# Editing a helical minibinder against Mediator subunit 8

The starting design was an 80-residue minibinder whose two helices lay along a largely helical surface of its target, Mediator of RNA polymerase II transcription subunit 8 from Sordariales. All interfaces were generated by modelling, and their effects on binding were predicted rather than measured.

Target sequence: MASNHPTQAQPAKDSAQQEEEKLEDALYHLNQLHLQLRRLRSALPRMLEPLNTKQPSPEAMYAAFMQSVDSTTKELGSFRDALGSPETKAIWNRVNASQKRDPKGIKQWRAVDDPFWGDPDRKRMKTE

Starting design: SREAEELLREARELKKELKEAENEALDKFYENYGDEDDDAADIYKMMKKTFGRLYDKVDDIIEELEEELERERRRRRRRR

Predicted starting complex, target first:
């Protein structure tokens, strides 16, 4: 009962391959959180744009600003909820336990060692 | 973990950038204060306050990441 692996696992895979896939999924999840923060950073210049463009009135300037802020505020809330979720806490535990148990035998597809870390075109390697 | 450290670094850059945005809005406020358009100055002050609220939200995220890194350090000390 140690495995909560999806029923879509390949029939030839063994327990070690299933653990590797779970670690890769966890690292993919953390990479998505990282990309979300990067997107939030890139949205900031657009939030400032109403300060630098002519608007018909002060009310129109504020309305344009708040439209750009609304999506950013919601995304920050979503990120914070995801970060504090039980799923993310389990992901931290899995990554840390795998590094301690077999630090030299772990595949090095961890997000921070991946040369494509933060790449929006990065593909999930073994998600299904 | 390194992943937590990378997220923390990214969040700290966002916090810094939000402070810079807050200061830019404050500069715009002073450029318009006491001039012909007090409504524009009021809007810049509201924008400054909004960037401050976003800064505080990011600071909460940073605290959560720092707590995760602290939990990792306590586990290492107990196990030696």
């Amino acid at each position: 009962m140690a495995s909560n692996h999806p029923t879509q696992a390949q029939p030839a895979k063994d327990s070690a391959q299933q653990e590797e896939e779970k670690l890769e999924d966890a690292l993919y999840h953390l990479n998505q959180l990282h990309l979300q923060l990067r997107r939030l950073r890139s949205a900031l210049p657009r939030m400032l744009e109403p300060l630098n463009t002519k608007q018909p009135s002060p009310e129109a300037m504020y309305a344009a600003f708040m439209q750009s802020v609304d999506s950013t505020t919601k995304e920050l809330g979503s990120f914070r909820d995801a970060l504090g979720s039980p799923e993310t806490k389990a992901i931290w535990n899995r990554v840390n336990a795998s590094q301690k148990r077999d630090p030299k035998g772990i595949k090095q597809w961890r997000a921070v060692d991946d040369p494509f870390w933060g790449d929006p075109d990065r593909k999930r390697m073994k998600t299904e | 973990s390194r992943e937590a450290e990378e997220l923390l670094r990214e969040a700290r850059e966002l916090k810094k950038e939000l402070k810079e945005a807050e200061n830019e809005a404050l500069d715009k406020f002073y450029e318009n204060y006491g001039d012909e358009d007090d409504d524009a100055a009021d809007i810049y002050k509201m924008m400054k306050k909004t960037f401050g609220r976003l800064y505080d939200k990011v600071d909460d995220i940073i605290e959560e990441l720092e707590e995760e890194l602290e939990r990792e350090r306590r586990r290492r000390r107990r196990r030696r």

On binder helix 1, L7, L14 and L18 met a series of target leucines, while E10 and E17 formed salt bridges with target R41. Helix 2 ran back along the target from P58 to N96, placing binder M47 and F51 against target F65, and binder I61 against target F79.

## Round 1: E6→L/T50→D

E6, on helix 1, only grazed target H34, while T50, on helix 2, rested against target F65 and V69. Predicted affinity increased, and the pair entered the baseline, the design on which further edits were made.

L6 stayed peripheral. D50 kept the threonine's contacts and added a hydrogen bond to target Y62. A carboxylate is a good partner for a tyrosine hydroxyl, which may explain the gain, although leucine's preference for helices could also have contributed.

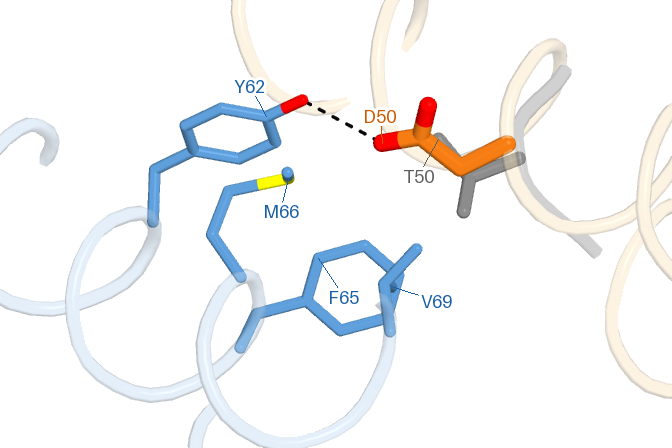
T50→D beside target Y62, F65, M66 and V69, with the old side chain gray, the new one orange and the target's residues blue. Dashes in these pictures mark polar contacts in a single prediction; only those that persist from model to model count as bonds in the text.

## Round 2: A11→E/K57→R

A11 sat at the fringe of target L37, and K57 lay across target T73 and L76. Predicted binding was essentially unchanged, so neither edit was kept.

The longer E11 reached target L37, while R57 retained target L76 but left T73. Small gains and losses may have cancelled.

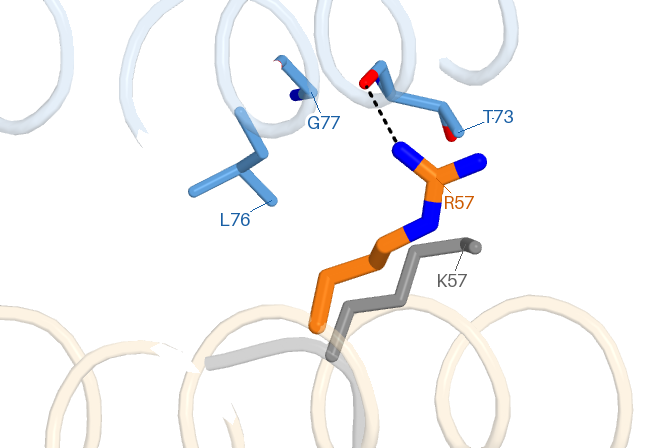
K57→R beside target T73, L76 and G77.

## Round 3: L7→V/E72→D

L7 nestled among target L33, H34 and W92, and E72, late in helix 2, hydrogen-bonded to target N96. The pair was computed to be strongly unfavorable and was dropped.

V7 held only target H34, and D72 had no lasting contact. Each side chain was one carbon shorter, so lost reach at either position was a plausible cause.

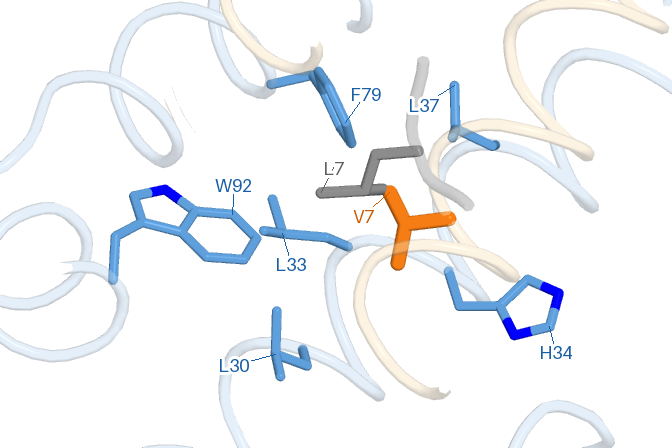
L7→V among target L30, L33, H34, L37, F79 and W92.

## Round 4: R53→K/L54→F

Midway along helix 2, R53 brushed target V69, and L54 sat against target T72, T73 and L76. Predicted affinity hardly moved, and the baseline stood.

K53 made no stable contact. F54 spread across target M47, V69, T72 and L76, which suggested that the site had room for an aromatic ring but little need for one.

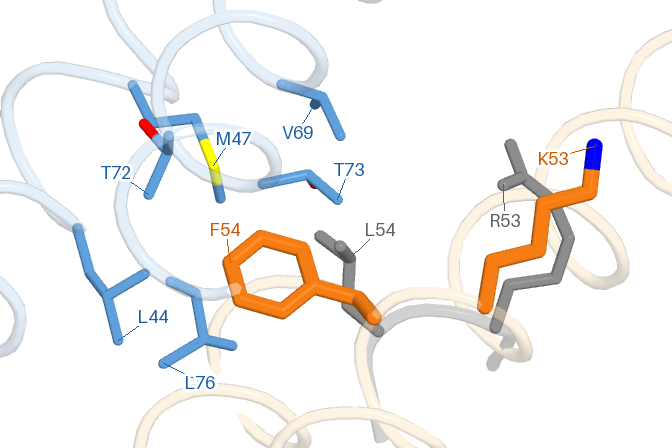
R53→K/L54→F with target L44, M47, V69, T72, T73 and L76.

## Round 5: N32→Q/L54→Q

N32, near the end of helix 1, had no regular partner, while L54 still covered target T72, T73 and L76. Predicted binding was stronger, and both edits were carried forward.

Q32 lightly touched target L51, M61 and the T53–Q55 loop. Q54 stayed against target T73 and L76 and hydrogen-bonded to the threonine. Its amide may have suited that partly polar patch, but binder K28 also gained a hydrogen bond to target N52, and neither edit could be credited alone.

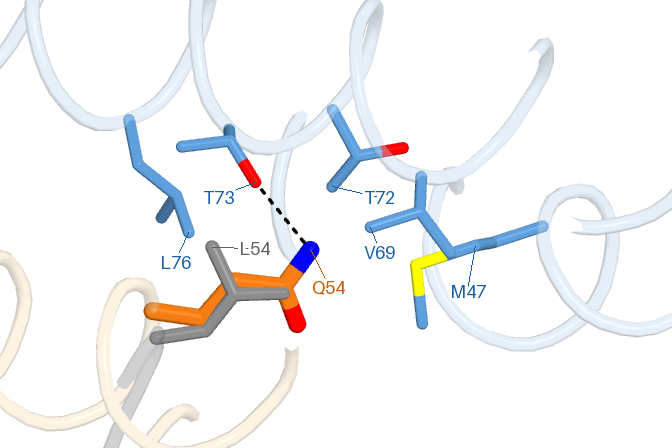
L54→Q facing target M47, V69, T72, T73 and L76.

## Round 6: Y33→M/A40→V

These positions flanked the binder's turn. Y33 hydrogen-bonded to the backbone of target Q55 and S57 and leaned on target S57, P58 and M61. A40 touched the same proline. Predicted affinity decreased, and the pair was discarded.

V40 still met target P58, but M33 lost the tyrosine's contacts. Methionine has neither a ring nor a hydroxyl, so a looser hold on the target loop was the likely cost.

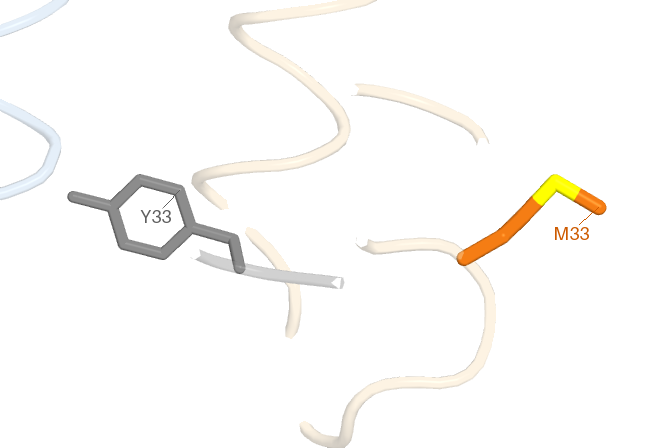
Y33→M, with the old binder laid onto the new pose and no target residue near enough to draw.

## Round 7: E3→A/A11→Y

At the start of helix 1, E3 lay against target L27, L30 and W92, while A11 skimmed target L37. Predicted binding was much weaker, leaving the baseline in place.

The variant could not be positioned reliably, so its contacts offered no explanation. Alanine may have removed useful packing, or tyrosine may have crowded target L37.

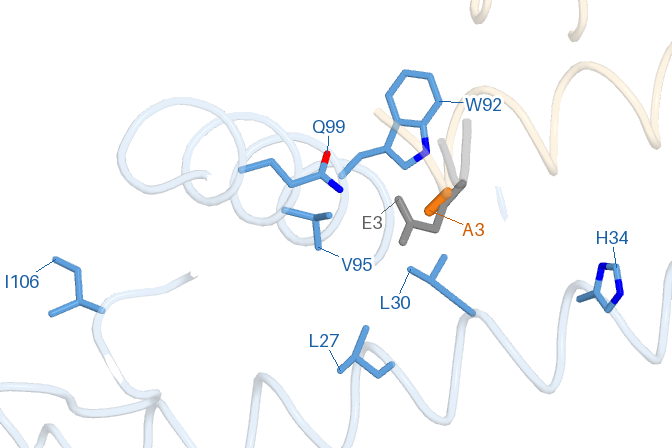
E3→A with nearby target residues including L27, L30 and W92.

## Round 8: I61→E/E68→T

On helix 2, I61 fitted against target F79, R80 and L83. E68 touched target W92 and hydrogen-bonded to target N96. Predicted affinity decreased sharply, and the edits were set aside.

No dependable binding arrangement emerged. Placing a charge beside phenylalanine and leucine could have been costly, as could the shorter reach and poorer helix preference of T68.

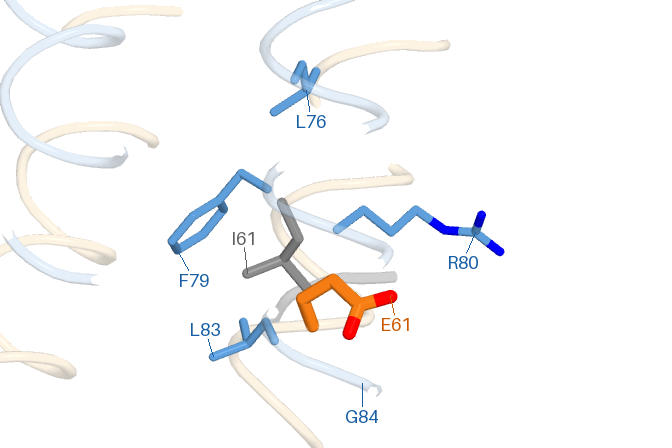
I61→E among target L76, F79, R80, L83 and G84.

## Round 9: K57→T/E72→Q

K57 stretched over target T73, L76 and G77, with its positive charge near target R80. E72 was hydrogen-bonded to target N96. The pair was computed to be about neutral and was not adopted.

T57 met target L76 and R80 without the like-charge pairing, and Q72 preserved the hydrogen bond. Set against round 3, this hinted that length mattered more than charge at position 72.

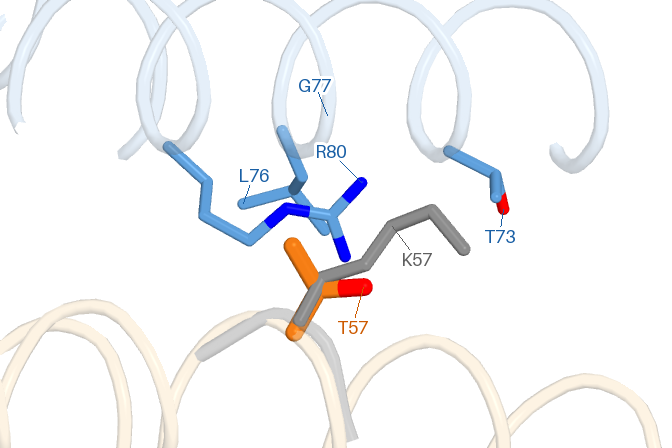
K57→T next to target T73, L76, G77 and R80.

## Round 10: R2→L/L65→M

R2 made only glancing contact with target Q99 and Q108, while L65, on helix 2, rested on target L83. With predicted binding about level, the baseline was retained.

L2 found no steady partner. M65 kept target L83 and extended to W92, so one flexible hydrophobic side chain apparently served as well as another.

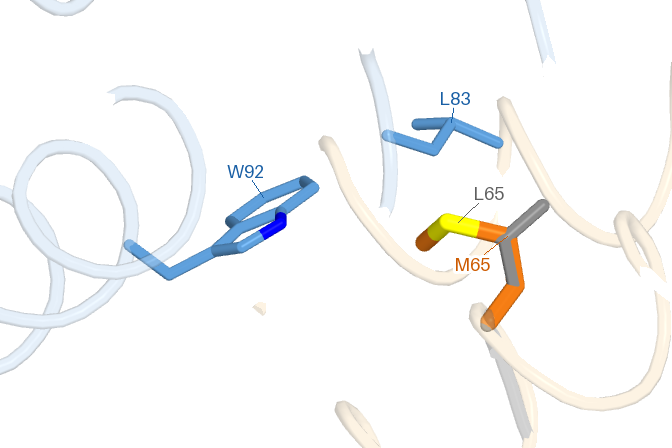
L65→M near target L83 and W92.

## Round 11: E3→I/I61→T

E3 contacted target L27, L30 and W92, and I61 occupied the patch formed by target F79, R80 and L83. The combination was computed to be highly unfavorable and was abandoned.

I3 lay against target L30, W92 and W109. T61 kept target F79 and hydrogen-bonded to R80, but lost L83. Reduced hydrophobic cover at position 61 would fit round 8, though a need for glutamate at position 3 would equally fit round 7.

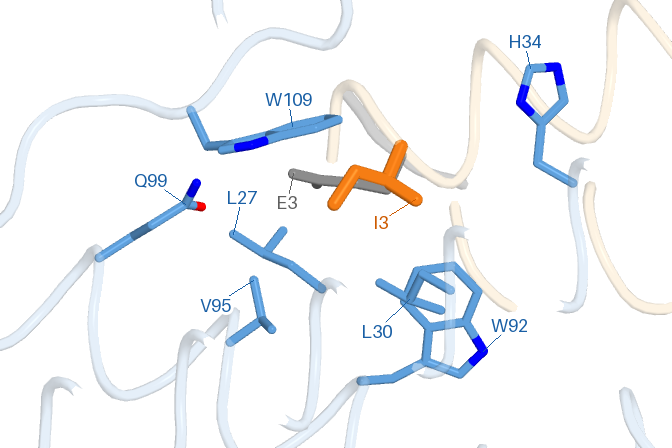
E3→I with surrounding target residues including L27, L30, W92 and W109.

## Round 12: L7→N/A40→N

In this baseline, L7 touched target H34 and W92, and A40 abutted target P58. Predicted affinity was little changed, and neither edit was taken up.

N7 hydrogen-bonded to target H34 and reached L37, while N40 only brushed target P58. The polar contact may have compensated for lost packing on target W92, an option that valine lacked in round 3.

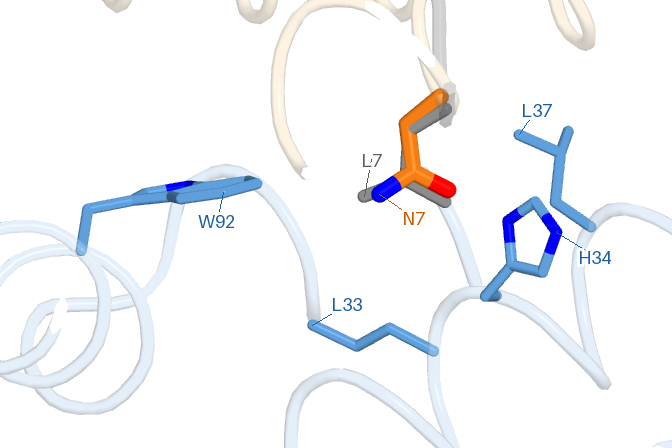
L7→N beside target L33, H34, L37 and W92.

## Round 13: S1→A/I43→L

The terminal S1 grazed target W92, N96 and Q99. I43, early in helix 2, sat against target P58, E59 and Y62. Predicted binding was far weaker, so the baseline stayed.

A1 remained marginal, and L43 touched the same residues as isoleucine. The contacts did not explain so large a loss.

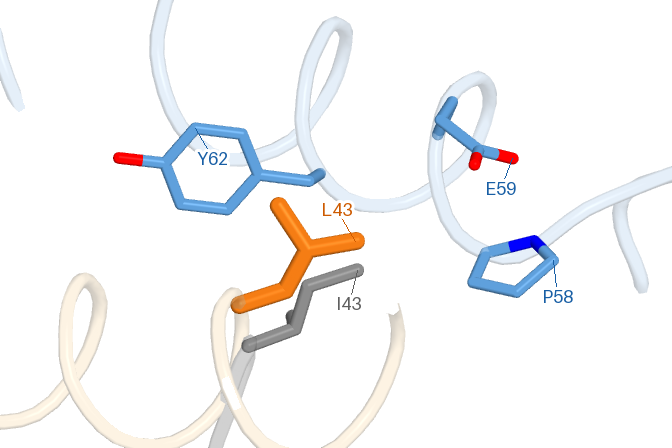
I43→L against target P58, E59 and Y62.

## Round 14: E17→Q/Q32→Y

On helix 1, E17 formed a salt bridge with target R41, and Q32 lay loosely along target L51, M61 and the T53–Q55 loop. A large decrease in predicted affinity ruled the pair out.

Q17 hydrogen-bonded to target R41 and touched L44, while Y32 had no persistent contact. The links from binder E10 to target R38 and from binder K28 to target N52 also vanished, suggesting a disturbance along the helix beyond the edited salt bridge.

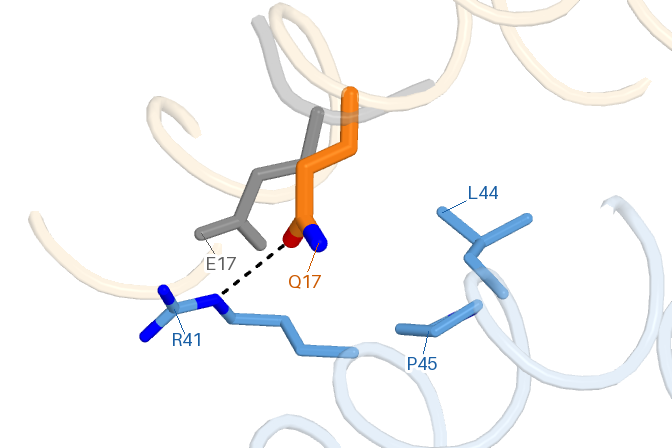
E17→Q near target R41, L44 and P45, with the old binder laid onto the new pose.

## Round 15: E17→L/R79→L

E17 was paired with target R41, and R79, near the binder's C terminus, lay against target K100. Predicted binding showed no clear change, and the edits were not kept.

Each leucine rested on its predecessor's partner. The salt bridge at position 17 therefore looked dispensable, which shifted suspicion in round 14 toward Y32 without isolating it.

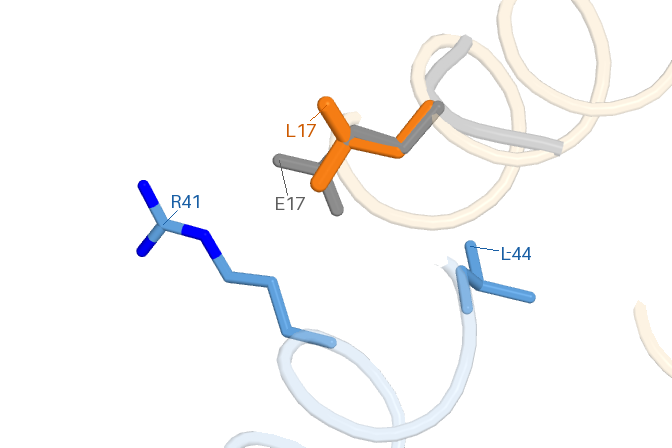
E17→L alongside target R41 and L44.

## Round 16: D50→F/Q54→M

D50 hydrogen-bonded to target Y62 and touched M66 and V69. Q54 hydrogen-bonded to target T73 and touched L76. The computed effect was roughly neutral, so the polar pair remained.

F50 covered target F65, M66 and V69, and M54 met target T73 and L76. Hydrophobic packing probably made up for the missing hydrogen bonds on this mixed surface.

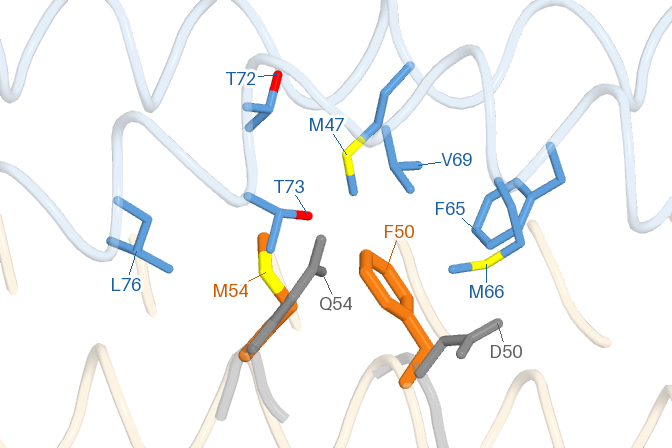
D50→F/Q54→M with target residues including F65, M66, V69, T73 and L76.

## Round 17: L14→K/F51→I

L14 was tucked against target L40, R41 and L44, while F51, on the other helix, met target M47 and F65. Predicted affinity decreased steeply, and the pair was rejected.

The modelled binder had no trustworthy placement. Lysine would plausibly be ill suited among leucines and beside an arginine, and isoleucine might not fill the space left by the ring.

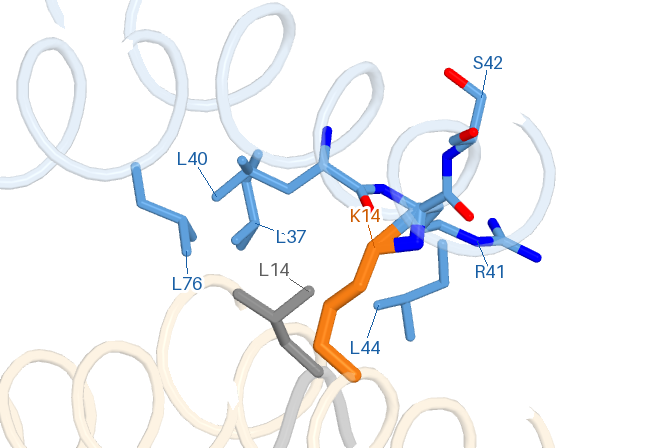
L14→K among target L37, L40, R41, S42, L44 and L76.

## Round 18: E10→N/A40→S

E10 lay on target L37 and formed salt bridges with target R38 and R41, while A40 touched target P58. Predicted binding was about the same, and the baseline was left as it was.

N10 kept target L37 and hydrogen-bonded to R41, and S40 just reached target P58. A neutral hydrogen-bond acceptor seemed sufficient at position 10.

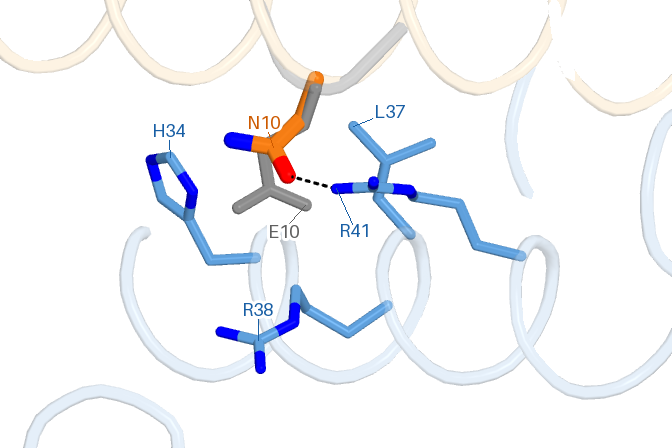
E10→N facing target H34, L37, R38 and R41.

## The final design

The best design came from round 5. It carried E6→L/N32→Q/T50→D/L54→Q, and its predicted binding was much stronger than that of the starting design, with a confidently modelled interface.

Final sequence: SREAELLLREARELKKELKEAENEALDKFYEQYGDEDDDAADIYKMMKKDFGRQYDKVDDIIEELEEELERERRRRRRRR

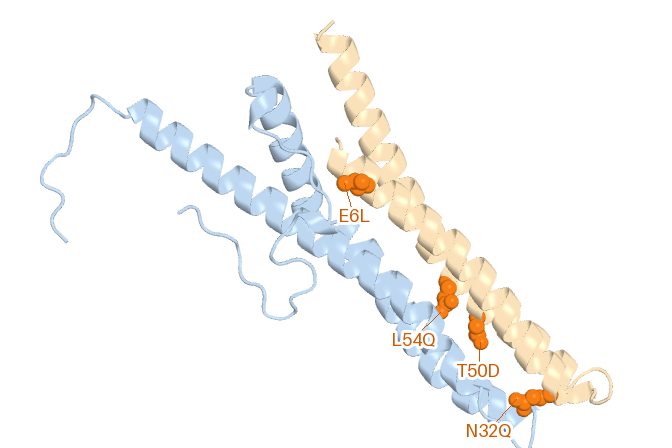
The whole final complex, with the target pale blue, the binder pale orange and side chains that differ from the start as orange spheres.

## What this target wants from a binder

The predictions favored a long hydrophobic contact with polar links along it. Binder L14 against target L40 and L44, F51 against target M47 and F65, and I61 against target F79 and L83 appeared to form the core. Binder Y33 and I43 held the region around target P58, and binder E3 lay near target W92 at the opposite end. Because edits always came in pairs, these individual roles remain inferences.

The favored design had D50 and Q54 bonding to the hydroxyls of target Y62 and T73, though phenylalanine and methionine together did about as well. Binder position 72 accepted glutamate or glutamine, both long enough to reach target N96, and position 7 accepted leucine or asparagine. Positions 10 and 17 could each give up their charge while staying in contact with target R41.

The predictions argued against pairs that put charged or polar residues into the core, removed the tyrosine at 33, replaced E3, or shortened positions 7 and 72 together. They also advised caution with a bulky ring at 32 and with even a conservative swap at 43.